# Shaping a nanobody against a STAS-like domain

The target is a STAS-like domain-containing protein from Limosilactobacillus.

Target sequence: MKKIIVKDLIKSDSATSPEKAEPLYNALVESVNNEEKVSVDFSNLVTITTAFFNSSIGKLYSTYSADTLNKFIKLDGKTLTTLQFDKLKLVMQNAKSKLSENDIQEEID

Starting nanobody, numbered sequentially along the chain: QVQLQESGGGLVQPGGSLRLSCAASGSSIRGFNMGWYRQPPGKQREWVATILPIDAESYADSVKGRFAISRDNAKNTVYLQMNDLKPEDTAVYYCNAELGSINSWGQGTQVTVSS

Every structure and binding effect described here comes from computation, not measurement.

## The CDR3 loop

E98Y would impair the binder's recognition of the target. True?

Prediction: True, recognition would be impaired. Glu98, in CDR3, forms a salt bridge with target Lys89, whereas the tyrosine mutant cannot be placed on the target with confidence. The bulky ring may fit poorly here, though that is uncertain.

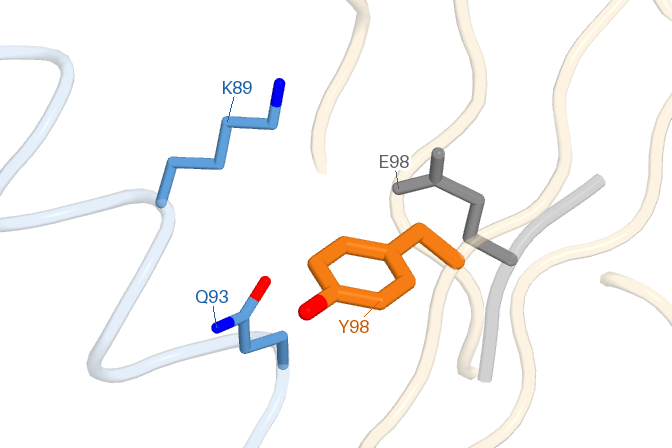
E98Y near target Lys89 and Gln93, with the old side chain in gray, the new one in orange and target residues in blue. Here and below, any dashes link polar atoms that lie close in one sampled model; some don't hold up in repeat predictions, and the text doesn't count them.

With L99T in CDR3, would the binder hold the target more firmly?

Prediction: Yes, more firmly. Leucine and threonine both only graze target Gln93. That residue gains a hydrogen bond from binder Glu98 and loses one from the Gly100 backbone, while binder Ile54 reaches target Ile57. The benefit may be indirect. This mutant becomes the parent sequence.

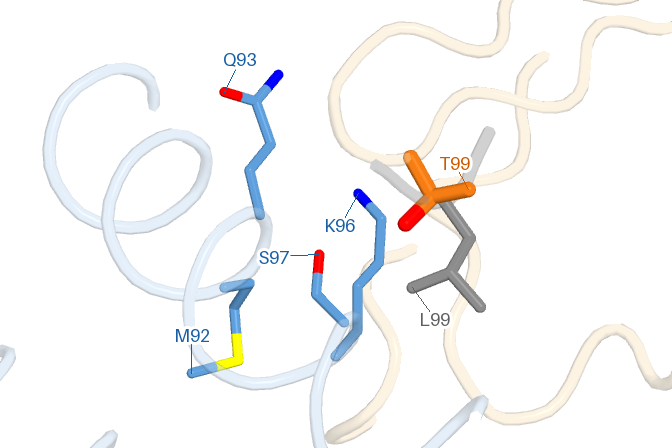
L99T with target Met92, Gln93, Lys96 and Ser97.

## CDR2 and neighbouring CDR1

Would ordering I54M give me a better binder than I have now?

Prediction: Yes, a far better binder. Ile54, in CDR2, sits among target Ile57, Leu69, Ile73, Leu75 and Met92. Methionine keeps these contacts and adds packing against Tyr61. Its backbone hydrogen-bonds to target Asn70 and the backbone of strand residue Leu75, instead of to Tyr61. A long, flexible side chain probably fills this hydrophobic pocket better. M54 joins the parent sequence.

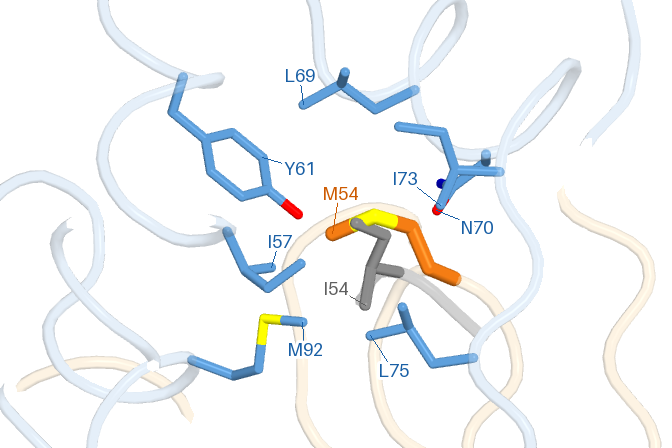
I54M among target Ile57, Tyr61, Leu69, Asn70, Ile73, Leu75 and Met92.

Is the L52F mutant a gain, a loss or neutral for binding?

Prediction: A large loss. Leu52 of CDR2 rests against target Phe85, Leu88, Lys89 and Met92. With phenylalanine, no reliable bound arrangement emerges. The ring may be too large for this helical surface.

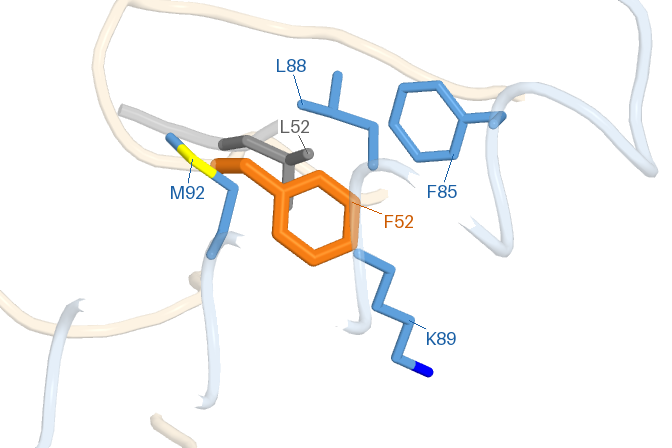
L52F with target Phe85, Leu88, Lys89 and Met92.

Does N33R hurt or help binding?

Prediction: It hurts badly. Asn33 of CDR1 hydrogen-bonds to the backbone of target Lys89. Arginine gives up that bond and presses a positive charge against the lysine. Binder Glu57 gains a salt bridge to target Lys78, but the Glu98 bridge and some Met54 and Gly100 contacts vanish. The lost bond, compounded by repulsion, probably explains the drop.

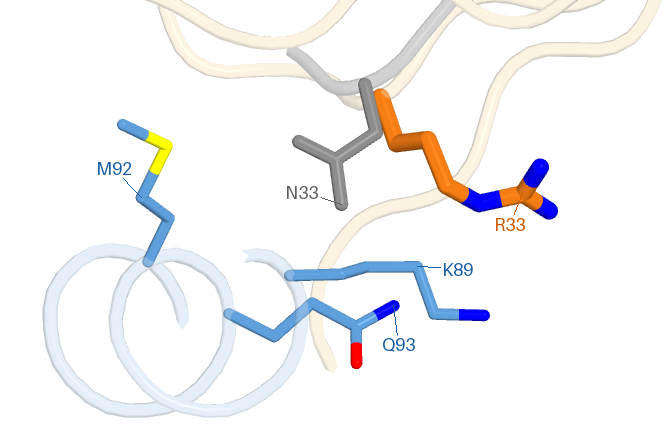
N33R with target Lys89, Met92 and Gln93.

D55L would weaken recognition of the target. True?

Prediction: True, recognition would weaken. Asp55 of CDR2 packs against target Lys74 and forms a salt bridge with it. Leucine merely brushes Lys74 and Leu75, and binder Ala56 loses its contact with Leu75. Charge pairing seems to suit this strand better than a hydrophobic group does.

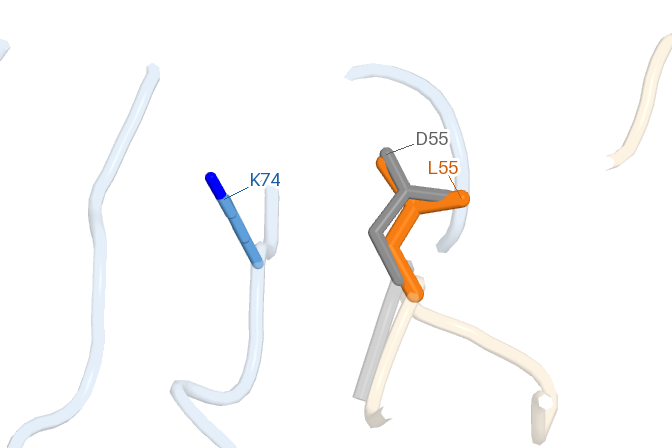
D55L beside target Lys74.

Would the binder grip more firmly with A56L?

Prediction: No, much less firmly. Ala56 of CDR2 touches target Leu75, and leucine also reaches Phe85 and Leu88. However, binder Thr50 and Leu52 lose their respective contacts with those two residues, and the Asn33 hydrogen bond breaks. The larger side chain seems to crowd out its neighbours.

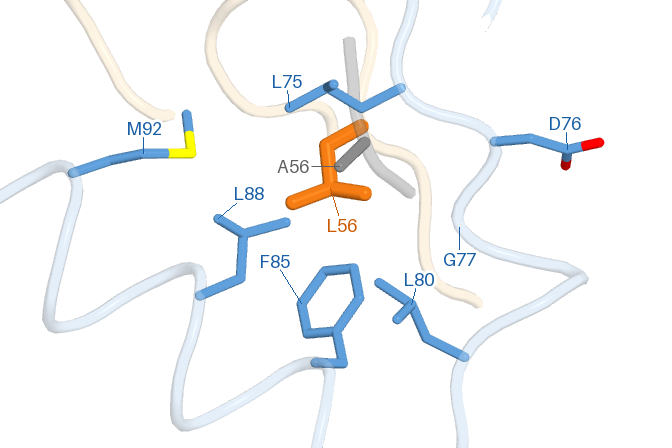
A56L near target Leu75, Phe85 and Leu88.

Would M54F give me a better binder?

Prediction: No, a worse binder. Phenylalanine keeps methionine's pocket contacts and adds packing against target Asn70. Yet binder Leu52 parts from target Met92, Ala56 from Leu75, and Glu98 from Lys89. The rigid ring may fit only by shifting the rest of the binder.

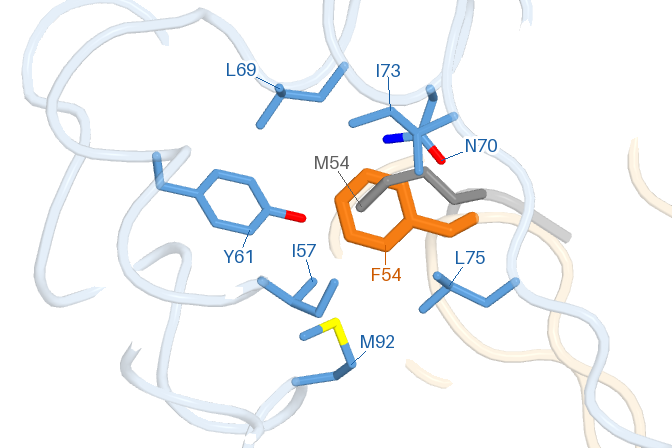
M54F among target Ile57, Tyr61, Leu69, Asn70, Ile73, Leu75 and Met92.

## Across CDR1 and CDR2

How should R30S be labelled: gain, loss or neutral?

Prediction: Gain. Arg30 of CDR1 forms a salt bridge with target Asp67, and serine makes a hydrogen bond there instead. Packing against target Ala66 and Asp67 remains, as does a backbone bond to Asn70, while binder Glu98 loses its salt bridge. A short side chain may settle more easily against this helix. The parent sequence now carries L99T, I54M and R30S.

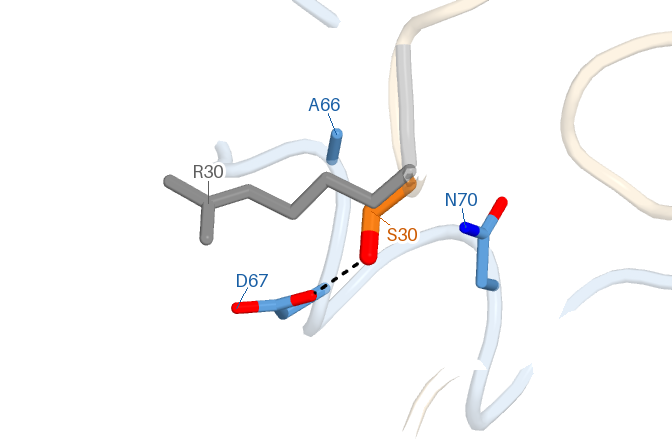
R30S with target Ala66, Asp67 and Asn70.

Does P53S help or hurt binding?

Prediction: It hurts. Pro53 of CDR2 lies against target Met92. Serine keeps that contact and adds a hydrogen bond to target Tyr61, so the contacts do not explain the loss. Proline's rigidity may help hold the loop in shape.

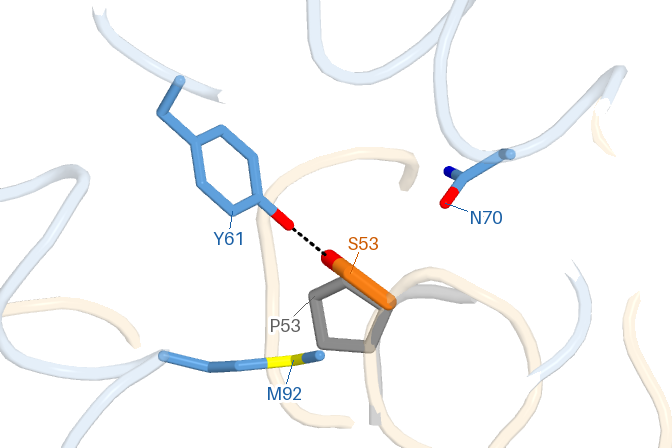
P53S with target Tyr61, Asn70 and Met92.

Restoring isoleucine with M54I would impair recognition. True?

Prediction: True, and severely. Isoleucine retains the backbone bonds to target Asn70 and Leu75 but, unlike methionine in this parent sequence, misses Ile57 and Met92. Binder Pro53 gains a backbone bond to Asn70, yet the shorter, branched side chain apparently fills the pocket less well.

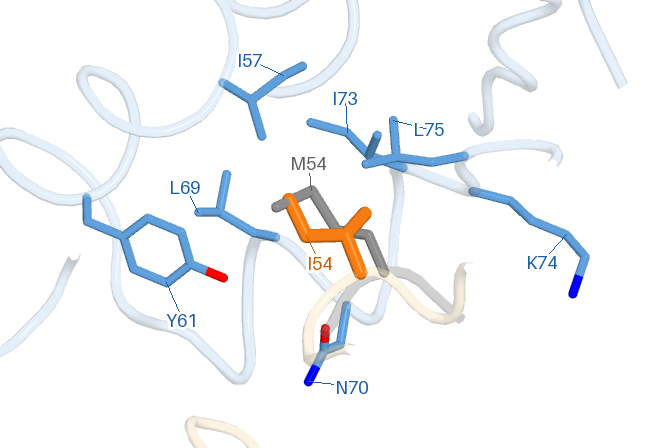
M54I among target Ile57, Tyr61, Leu69, Asn70, Ile73, Lys74 and Leu75.

With Ser30 now in the binder, would M54F give a firmer hold?

Prediction: No, a weaker one. The ring touches the same target residues as methionine, but binder Leu52 again loses target Met92. This suggests that the pocket's preference concerns shape as well as hydrophobicity.

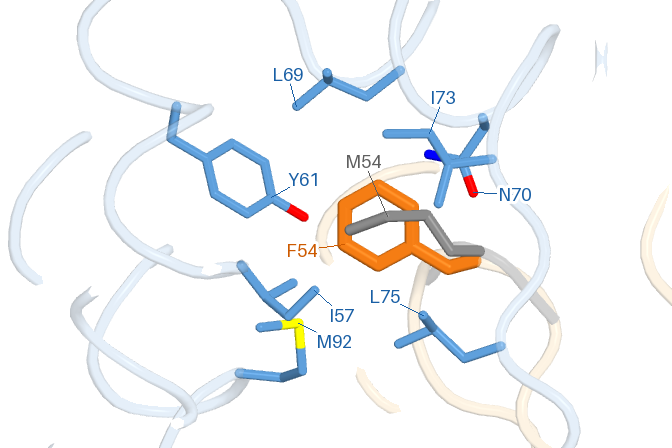
M54F with target Ile57, Tyr61, Leu69, Asn70, Ile73, Leu75 and Met92.

Would ordering E57T get me a better binder?

Prediction: No, an equivalent one. At this CDR2 position, both glutamate and threonine only skim target Gly77, Lys78 and Phe85, so the charge seems to contribute little. The parent sequence keeps Glu57.

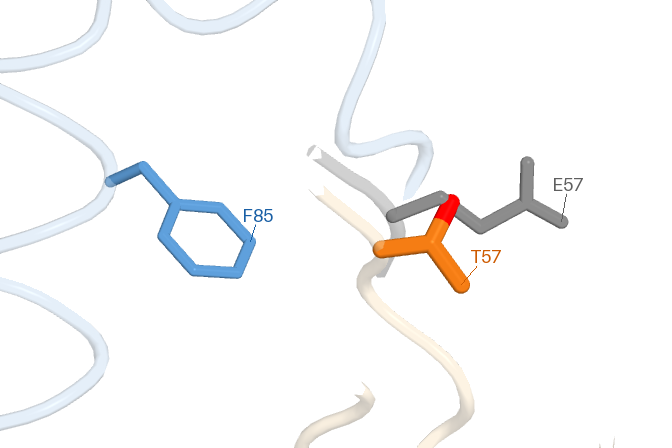
E57T near target Phe85.

Does S30D count as a gain, a loss or neutral?

Prediction: Neutral. Aspartate loses serine's hydrogen bond to target Asp67 and brings a like charge close to it. Packing on target Ala66 and Asp67 and the backbone bond to Asn70 persist, and may matter more than charge. Ser30 stays.

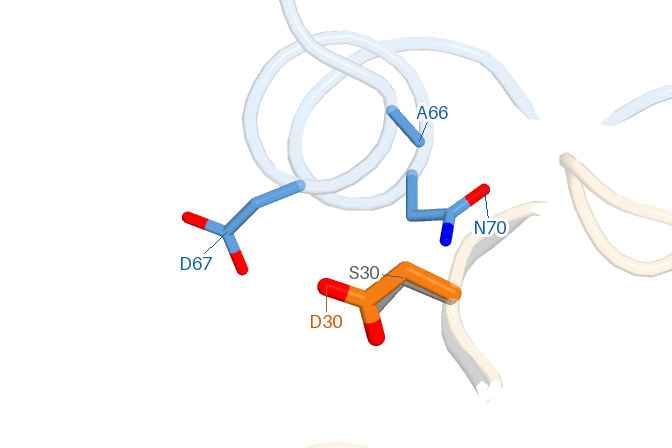
S30D with target Ala66, Asp67 and Asn70.

## CDR3 and the other loops around the target's helices

Does E98G hurt or help binding?

Prediction: Neither. In this parent sequence, Glu98 makes only glancing contact with target Lys89 and Gln93, and glycine just grazes Gln93. The side chain appears dispensable, which suggests that tyrosine's earlier trouble lies in its bulk. Glu98 is retained.

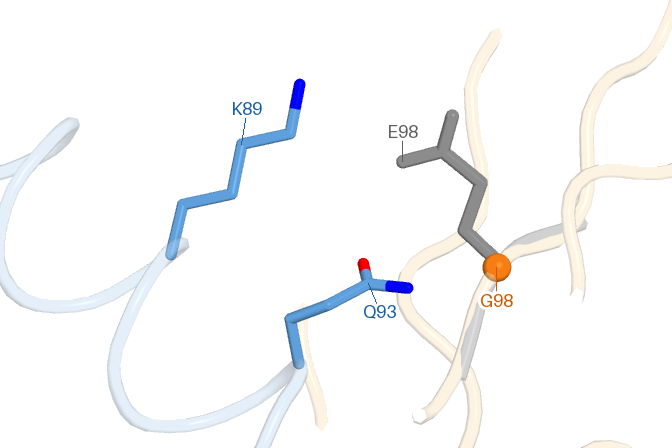
E98G near target Lys89 and Gln93.

I102L would impair recognition of the target. True?

Prediction: Not true; recognition stays steady. Ile102 of CDR3 scarcely reaches target Gln93, and leucine makes no lasting contact, so little seems to be at stake. The replacement is not kept.

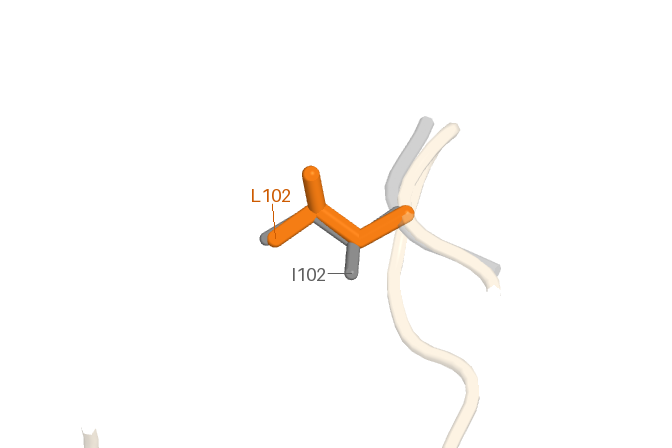
I102L, with no target residue close enough to draw.

Would the binder hold on more tightly with N33L?

Prediction: No, less tightly. Leucine packs against target Lys89, Met92 and Gln93 but cannot make asparagine's hydrogen bond to the Lys89 backbone. Binder Glu98 gains a bond to Gln93, while Gly100 loses its bonds there and Leu52 loses Met92. As with arginine, extra packing seems a poor substitute for the small polar side chain.

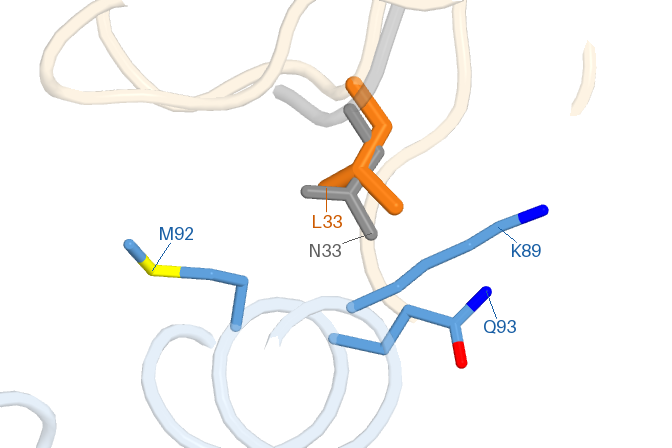
N33L with target Lys89, Met92 and Gln93.

Would G100P give me a better binder than the parent sequence?

Prediction: No, a worse binder. The backbone of Gly100, in CDR3, hydrogen-bonds to target Gln93, including to its backbone. Proline only packs against that residue. It lacks a backbone NH and restricts the loop, which probably costs those bonds.

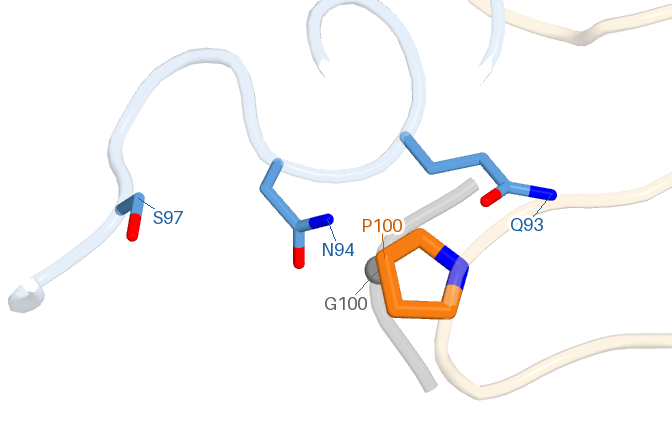
G100P with target Gln93, Asn94 and Ser97.

Is E57Q a gain, a loss or neutral for binding?

Prediction: Neutral. Like glutamate, glutamine stays at the fringe of target Gly77, Lys78 and Phe85. Binder Asp55 loses its salt bridge to target Lys74 without evident cost, so the D55L loss may involve more than charge. Glu57 stays.

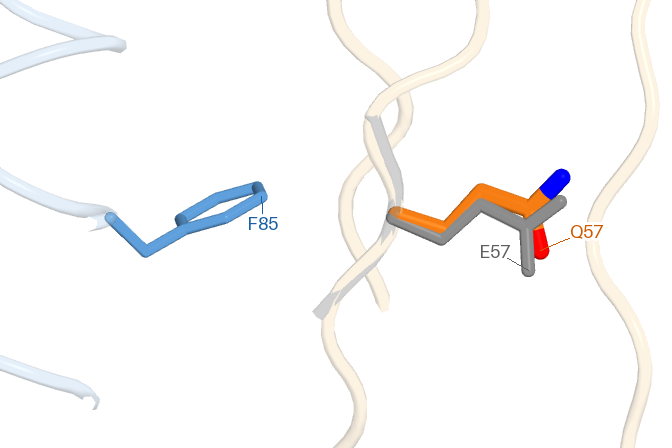
E57Q near target Phe85.

## What the target wants from a binder

The best design combines R30S, I54M and L99T. It is predicted to bind far better than the starting nanobody, with a confidently modelled interface.

Final sequence: QVQLQESGGGLVQPGGSLRLSCAASGSSISGFNMGWYRQPPGKQREWVATILPMDAESYADSVKGRFAISRDNAKNTVYLQMNDLKPEDTAVYYCNAETGSINSWGQGTQVTVSS

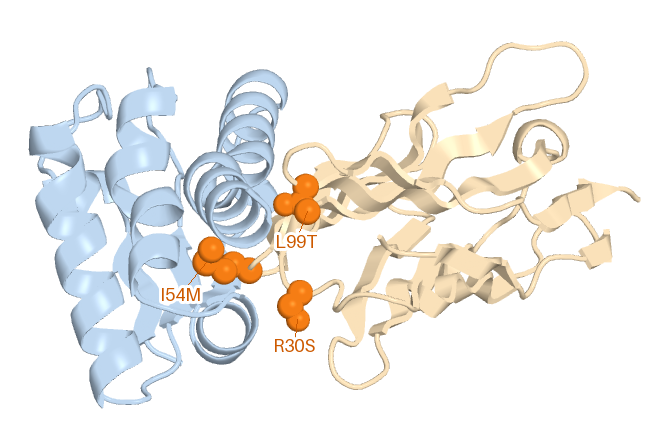
The final complex, with the target in pale blue, the binder in pale orange and the side chains that differ from the start as orange spheres.

The predictions favor an interface centred on CDR2. Binder position 54 does best with flexible methionine, rather than isoleucine or phenylalanine, in the pocket of target Ile57, Tyr61, Leu69, Ile73, Leu75 and Met92. Around it, the models prefer medium-sized Leu52, rigid Pro53, small Ala56, and Asp55 facing target Lys74. Binder Thr50 and Ser58 add packing against target Phe85.

On the flanks, they favor Asn33 for its hydrogen bond to the target's Lys89 backbone and Gly100 for its backbone bonds to target Gln93. Short serine or aspartate suits binder position 30, and threonine outperforms leucine at 99. Positions 57 and 102 tolerate the replacements tried, and 98 tolerates glycine.

The computed results argue against added bulk at binder positions 52, 56 and 98, arginine or leucine at 33, leucine at 55, and proline at 100. Extra contacts are a poor guide when they come at the expense of a neighbour's fit.